The target was a bacterial molybdenum-pterin-binding protein, possibly a single domain of it.

Target sequence: MRYQIKYKVWLEKDGEIIMGLGREKLLKEIQKQGSISKAAKELGISYKKAWSFLKAMEKRLGTKLVETKRGGEKGGGAVLTEEAQKLIKEFEKLVKRFEGVKKRAESNG

Starting nanobody, numbered sequentially along the chain: QVQLVESGGGLVQAGGSLRLSCAASGSDISKYRTGWYRQAPGKQRELVAAINSLGWIVYADSVKGRFTLSRDNAKNTVYLQMNSLKPEDTAVYYCNVFNGDDYWGQGTQVTVSS

Here is the predicted structure of the unmutated complex.
Amino acid sequence: MRYQIKYKVWLEKDGEIIMGLGREKLLKEIQKQGSISKAAKELGISYKKAWSFLKAMEKRLGTKLVETKRGGEKGGGAVLTEEAQKLIKEFEKLVKRFEGVKKRAESNG
Amino acid sequence: QVQLVESGGGLVQAGGSLRLSCAASGSDISKYRTGWYRQAPGKQRELVAAINSLGWIVYADSVKGRFTLSRDNAKNTVYLQMNSLKPEDTAVYYCNVFNGDDYWGQGTQVTVSS
């Protein structure tokens, strides 16, 4: 019998999502691009939707995830806070553990 | 309405210490990211230290090991203990609470003379 195990994992606080694969992609793309607008474009979502996801995460988590740079010579910019980088790292550790469980279960066949 | 009152700033010689306090009202700071930013003349306001609702504490690299952030939830107050002060630490220090919007105190001047 051959099958592949699939899973999804996300984090909630008080019943509300604060992190998941899609939200992680958004944070990472912001870090890569230095811009919420460019990150949203690369991910195929509107700026308003990207901003809404960020603000909801920040409110639910009780921290800041993005610092915006003052505009000027380079235009508007954004950097991840250290808390956002910690959140990504902790989420990736969790995903890695689930991936390990998946691989062990698939190997025991 | 969130109100933030900073105190503890002043003039100090290099190598000295200061302790900043920020008393908050209108918001329970244990539920929000709370901390300190600073702004030197001609520079952008930058993070110094913050603590969030999960108890995570972050520091700017330039202050790690010298500054300690702490929070007294019963007094709704956050503190910044600043040790081994350098002239480069000279700035206006602002208390900040972030609940989706940023709230700022009026600022307290810290001047470190050599």

All structures and binding effects described here were computed, and experiments would be needed to confirm them.

The mutant R33K+G100Y was predicted to bind worse than the starting design, which remained the baseline. In the binder's CDR1, Arg33 had formed a backbone hydrogen bond with target Gly62, lain against Thr63 and Lys64, and made a salt bridge with Glu83. Gly100 in CDR3 had only grazed target Lys55. The mutant could not be placed reliably, leaving open whether the shorter lysine or the bulky tyrosine was responsible.

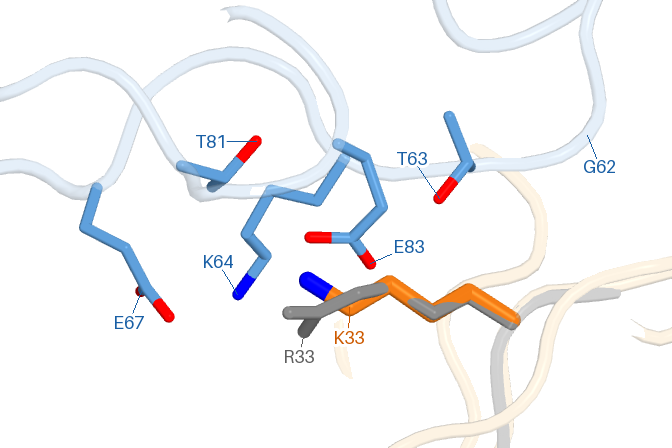
R33K overlaid on the baseline pose, with the old side chain in gray, the new one in orange, and target residues, including Gly62, Lys64 and Glu83, in blue. These views use one predicted model apiece and draw its polar contacts as dashes; the text follows the consensus of the predictions, so the two can differ.

With G100A, computed binding went up, and this mutant became the baseline. Where glycine had scarcely reached target Lys55, Ala100 hydrogen-bonded to it through the backbone. Binder Ser53 in CDR2 also gained contact and a backbone hydrogen bond with target Gly62. Alanine restricts the backbone more than glycine does and may have steadied CDR3.

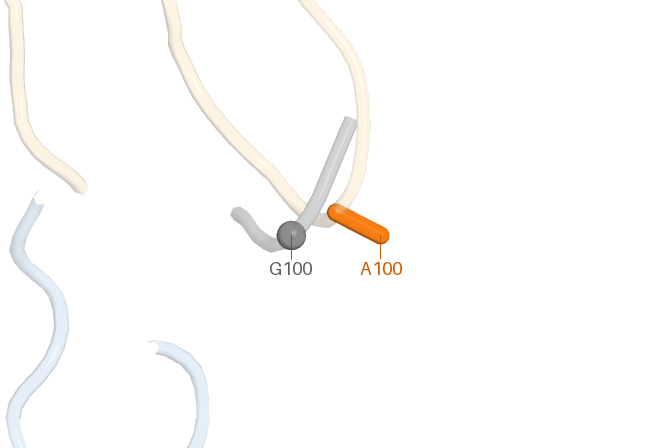
G100A, with no target residue near enough to be drawn.

R33V+V58K was expected to be a much weaker binder and was dropped. Binder Arg33 had been pairing with target Glu67 and Glu83, which valine cannot do, while Val58 in CDR2 had rested against target Glu82 and Glu83. Lysine might seem suited to those acidic neighbours, but no dependable complex emerged in which to judge it.

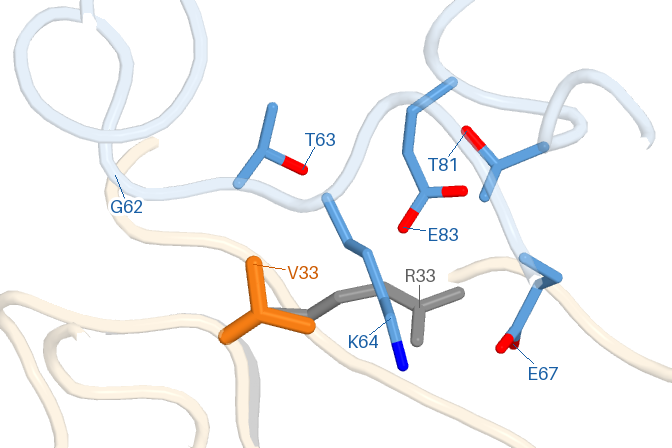
R33V superimposed on the baseline pose near target Lys64, Glu67 and Glu83.

The modelled interaction became much weaker with Y32N+D102Q, which was not retained. Binder Tyr32 in CDR1 had only brushed target Gly62, whereas Asp102 in CDR3 had formed a salt bridge with target Lys64. Losing that charge pair was a plausible cause, although the mutant's placement was uncertain and the changes were not separated.

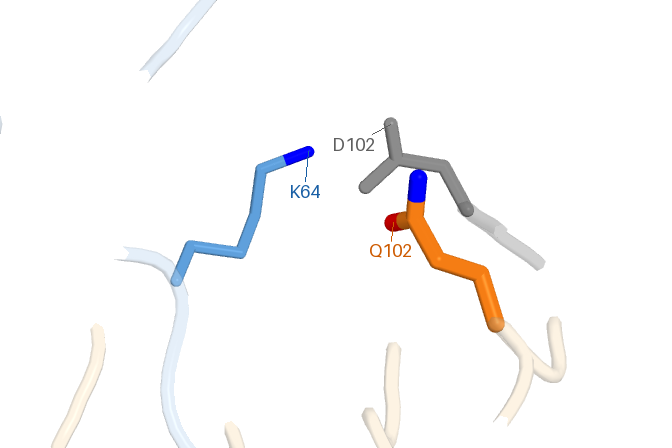
D102Q beside target Lys64.

F98E+A100Y was far less likely to bind, by the model, and the baseline stood. Phe98 in the binder's CDR3 had lain against target Glu58, Thr63 and Lys64, and Ala100 had hydrogen-bonded to Lys55. No reliable arrangement was found for the mutant. Glutamate would have replaced an aromatic surface with a negative charge near Glu58, and tyrosine may have crowded the loop.

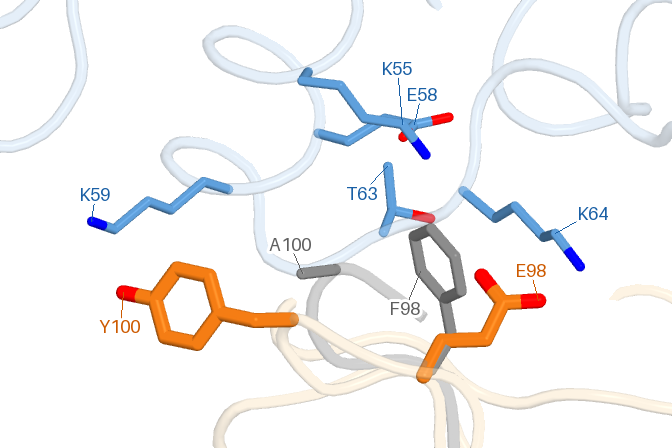
F98E+A100Y laid over the baseline pose among target Lys55, Glu58, Thr63 and Lys64.

Computed binding fell sharply with D102E, and the change was set aside. Glutamate kept the charge that had paired binder Asp102 with target Lys64 and added only a methylene group, yet the mutant had no well-defined position on the target. The contacts did not explain so large an effect.

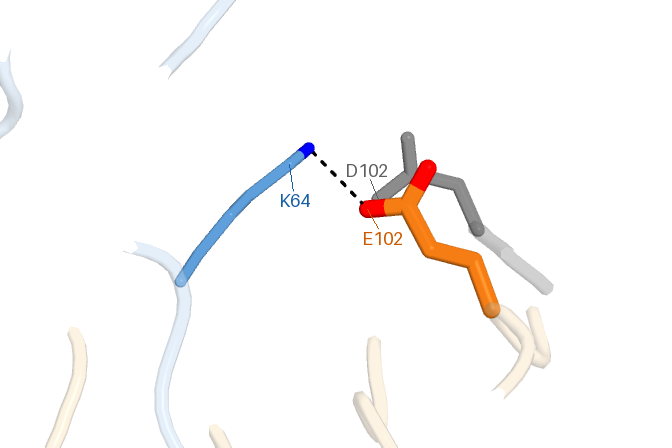
D102E next to target Lys64.

S53Q was predicted to bind much worse and was discarded. Binder Ser53 had hydrogen-bonded to the backbone of target Leu61 and, through its own backbone, to Gly62. Gln53 still touched Gly62 but made neither bond, suggesting that a short polar side chain fitted this close approach to the target's main chain better than a long one.

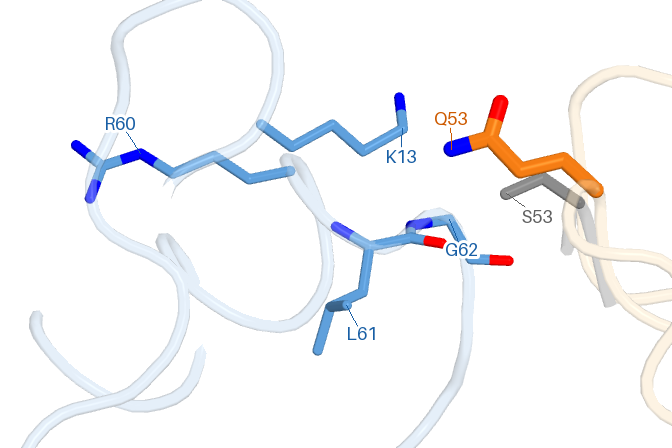
S53Q with target Lys13, Arg60, Leu61 and Gly62.

F98Y+D102E was expected to be a stronger binder and became the baseline. Binder Tyr98 kept the ring contacts with target Glu58, Thr63 and Lys64 and added hydrogen bonds to Lys55 and Glu58, as its hydroxyl would allow. Glu102 formed a salt bridge with Lys64, as aspartate had. Since D102E alone had fared poorly on the same baseline, the gain probably came from Tyr98, either by itself or in cooperation with Glu102.

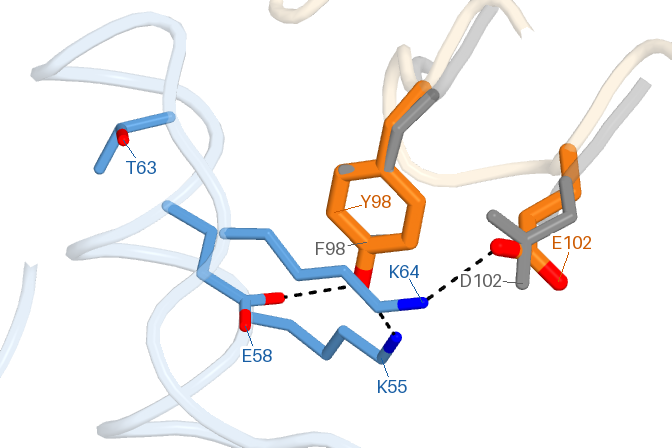
F98Y+D102E with target Lys55, Glu58, Thr63 and Lys64.

With R33L+N52D, the modelled interaction weakened greatly, so neither change was kept. Leucine could not reproduce the salt bridges from binder Arg33 to target Glu67 and Glu83. Aspartate put a negative charge in CDR2, where Asn52 had touched and hydrogen-bonded to target Thr63. Both changes plausibly disfavored this acidic region, but the mutant's orientation remained unresolved.

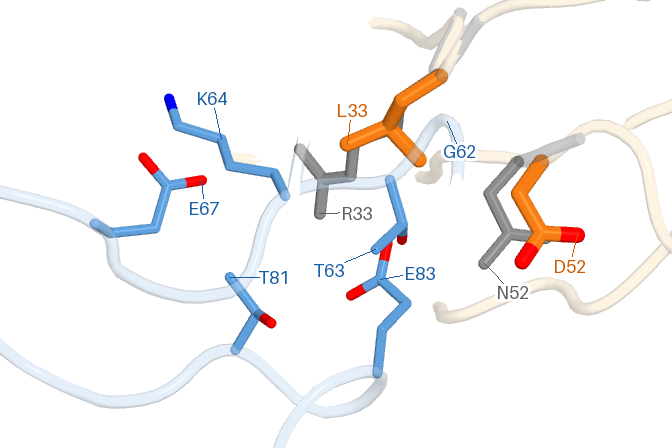
R33L+N52D overlaid on the baseline pose near target Thr63, Lys64, Glu67 and Glu83.

D28P+D101K was predicted to bind better and was carried forward as the baseline. Neither binder position, 28 in CDR1 or 101 in CDR3, made persistent contact with the target before or after, although binder Leu54 regained a contact with target Leu61 seen in the starting design. The effect was presumably indirect. Proline may have stiffened CDR1, or the more positive net charge may have suited the target's glutamates.

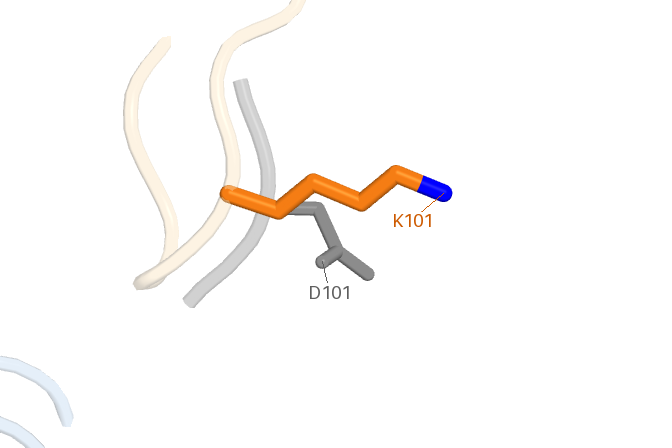
D101K, with no target residue within drawing distance.

N52L+V58I was much less likely to bind, according to the model, and was rejected. Leucine lacked the amide with which binder Asn52 could hydrogen-bond to target Thr63, and isoleucine added bulk where Val58 had met target Glu82 and Glu83. Without a trustworthy model of the complex, neither change could be singled out.

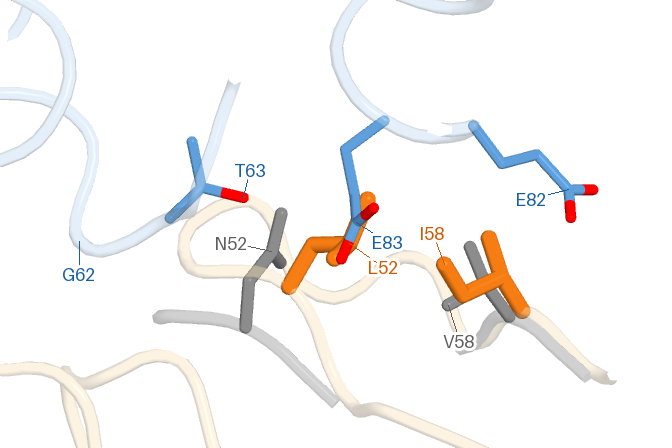
N52L+V58I superimposed on the baseline pose by target Thr63, Glu82 and Glu83.

Computed binding dropped steeply with R33D+E102Y, leaving the baseline in place. The changes removed the side chains that had formed salt bridges from binder Arg33 to target Glu83 and from binder Glu102 to target Lys64. Asp33 might also have been repelled by Glu83, though the mutant's binding geometry could not be established.

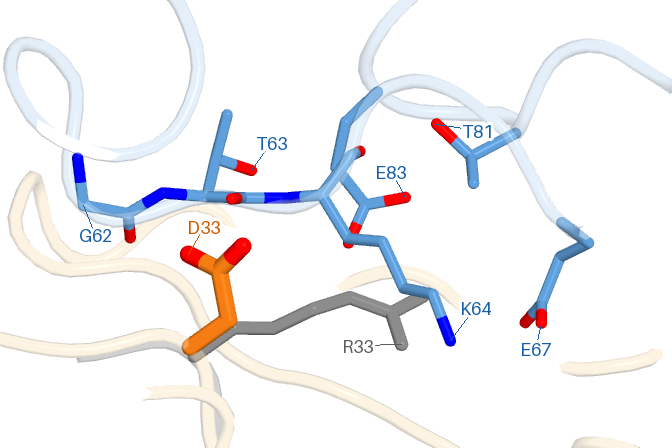
R33D laid over the baseline pose near target Lys64, Glu67 and Glu83.

E102Y alone was expected to be a far weaker binder and was not adopted. Binder Tyr102 lay against target Lys64 and hydrogen-bonded to Glu67, replacing a like-charge approach to that residue. However, the salt bridge with Lys64 was gone, and binder Tyr98 lost contact with target Thr63. The charge pair appeared to be worth more than the new contacts.

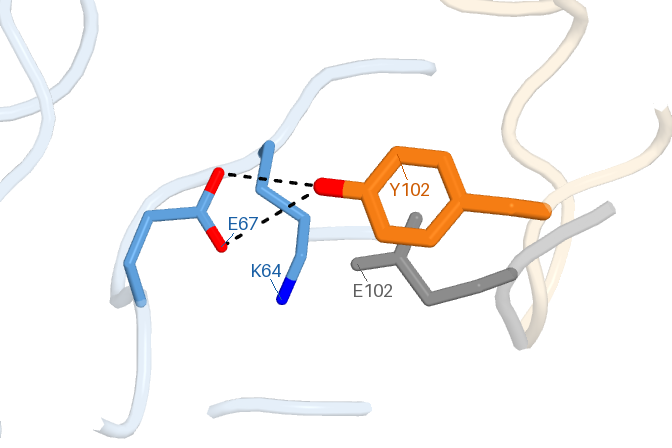
E102Y with target Lys64 and Glu67.

The modelled interaction was much weaker for R33E+Y59H, which was also dropped. Binder Tyr59 in CDR2 had made only marginal contact with target Glu82, so reversing the charge of Arg33, the partner of target Glu83, was the likelier cause. This remained an inference, because the changes came together and the mutant could not be positioned with confidence.

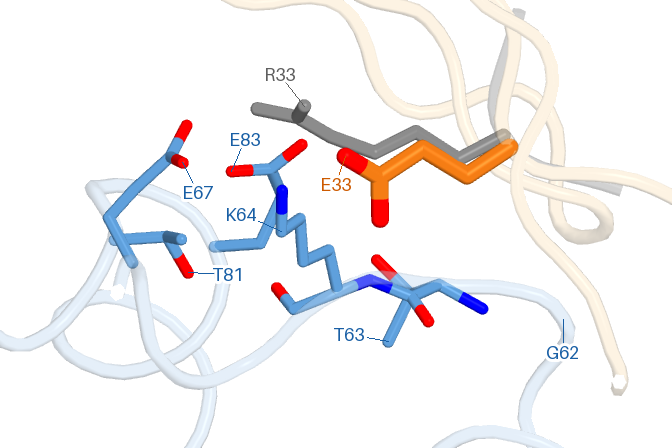
R33E overlaid on the baseline pose beside target Lys64, Glu67 and Glu83.

L54Y was predicted to bind far worse, and leucine was retained. Binder Leu54 in CDR2 had made a hydrophobic contact with target Leu61. Tyr54 preserved it and also reached target Lys13, but binder Trp56 lost contact with target Glu83. The larger ring may have shifted CDR2 at its neighbour's expense.

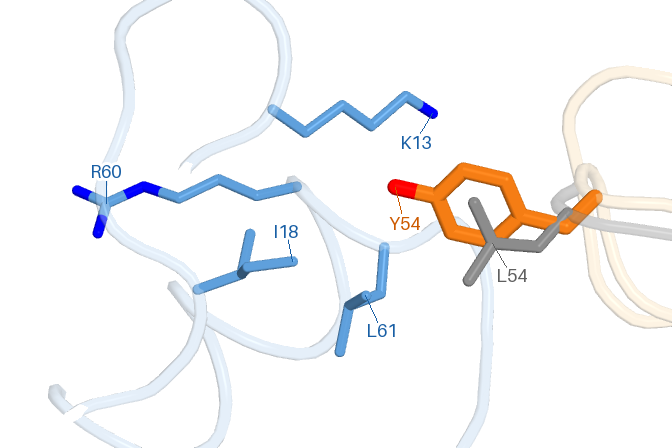
L54Y among target Lys13, Ile18, Arg60 and Leu61.

With N52D alone, computed binding went down markedly, and the baseline was unchanged. Binder Asp52 touched and hydrogen-bonded to target Thr63 just as asparagine had, but it brought a negative charge close to target Glu83. Binder Tyr98 also lost contact with Thr63. Because the two side chains are nearly the same shape, repulsion was the most likely explanation.

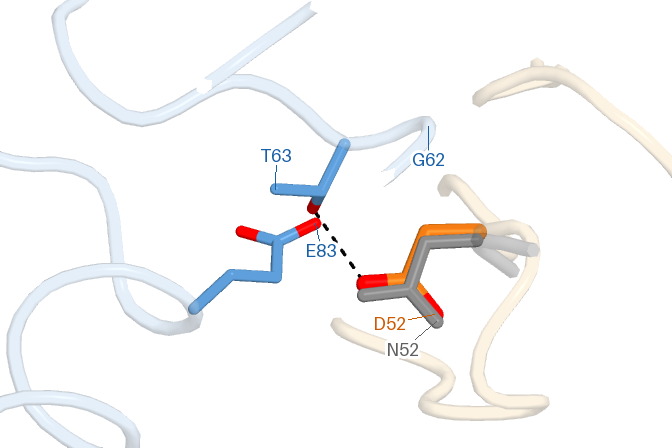
N52D with target Gly62, Thr63 and Glu83.

R33V+S53H was far less likely to bind, by the model, and was not kept. Valine removed the charge that had paired binder Arg33 with target Glu83. Histidine placed a ring where binder Ser53 had hydrogen-bonded to the backbone of target Leu61 and Gly62. Either could have disrupted the interface, and no credible placement was obtained to distinguish them.

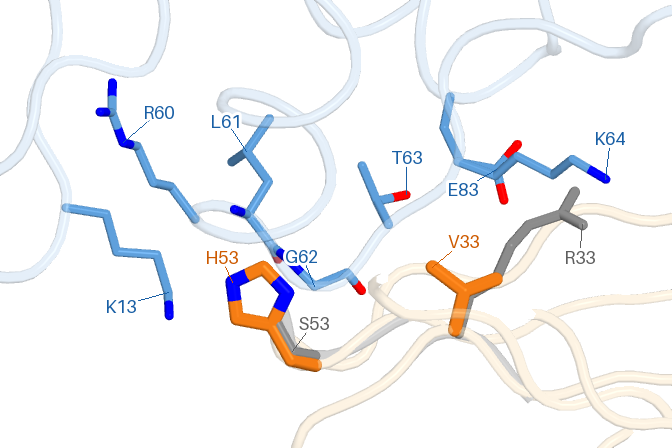
R33V+S53H superimposed on the baseline pose near target Leu61, Gly62, Lys64 and Glu83.

The best design overall carried D28P+F98Y+G100A+D101K+D102E. It was expected to be a much stronger binder than the starting nanobody, and its interface was modelled with confidence.

Final sequence: QVQLVESGGGLVQAGGSLRLSCAASGSPISKYRTGWYRQAPGKQRELVAAINSLGWIVYADSVKGRFTLSRDNAKNTVYLQMNSLKPEDTAVYYCNVYNAKEYWGQGTQVTVSS

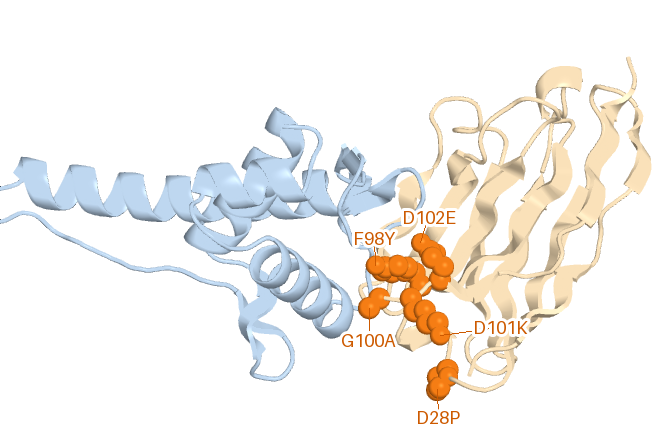
The final complex, with the target in pale blue, the binder in pale orange, and side chains that differ from the start as orange spheres.

Overall, the predictions favored a binder that gripped the target's Gly62–Lys64 loop and complemented the charges around it. Binder Arg33 bonded to the Gly62 backbone and paired with Glu83, despite lying near the like-charged Lys64. Every mutant that replaced it fared worse, although each carried a second change. Position 52 favored a neutral hydrogen-bonding side chain facing Thr63, and position 53 a small polar one against the backbone of Leu61 and Gly62. In CDR3, the preferred combination was tyrosine at 98, bonding to target Lys55 and Glu58, alanine at 100, and an acid at 102 for Lys64, where glutamate was favored only once Tyr98 was present.

Around this core, binder Leu54 met target Leu61, Trp56 lay across Glu83, Lys86, Leu87 and Glu90, Val58 rested against Glu82 and Glu83, and framework Tyr37 hydrogen-bonded to Glu67. Trp56 and Tyr37 were never varied, so their preferences remained untested. Pro28 and Lys101 were favored as a pair without steady contacts of their own. The predictions argued against negative charge near target Glu83, larger side chains at binder positions 53 and 54, and giving up the salt bridge to Lys64, even in exchange for new contacts.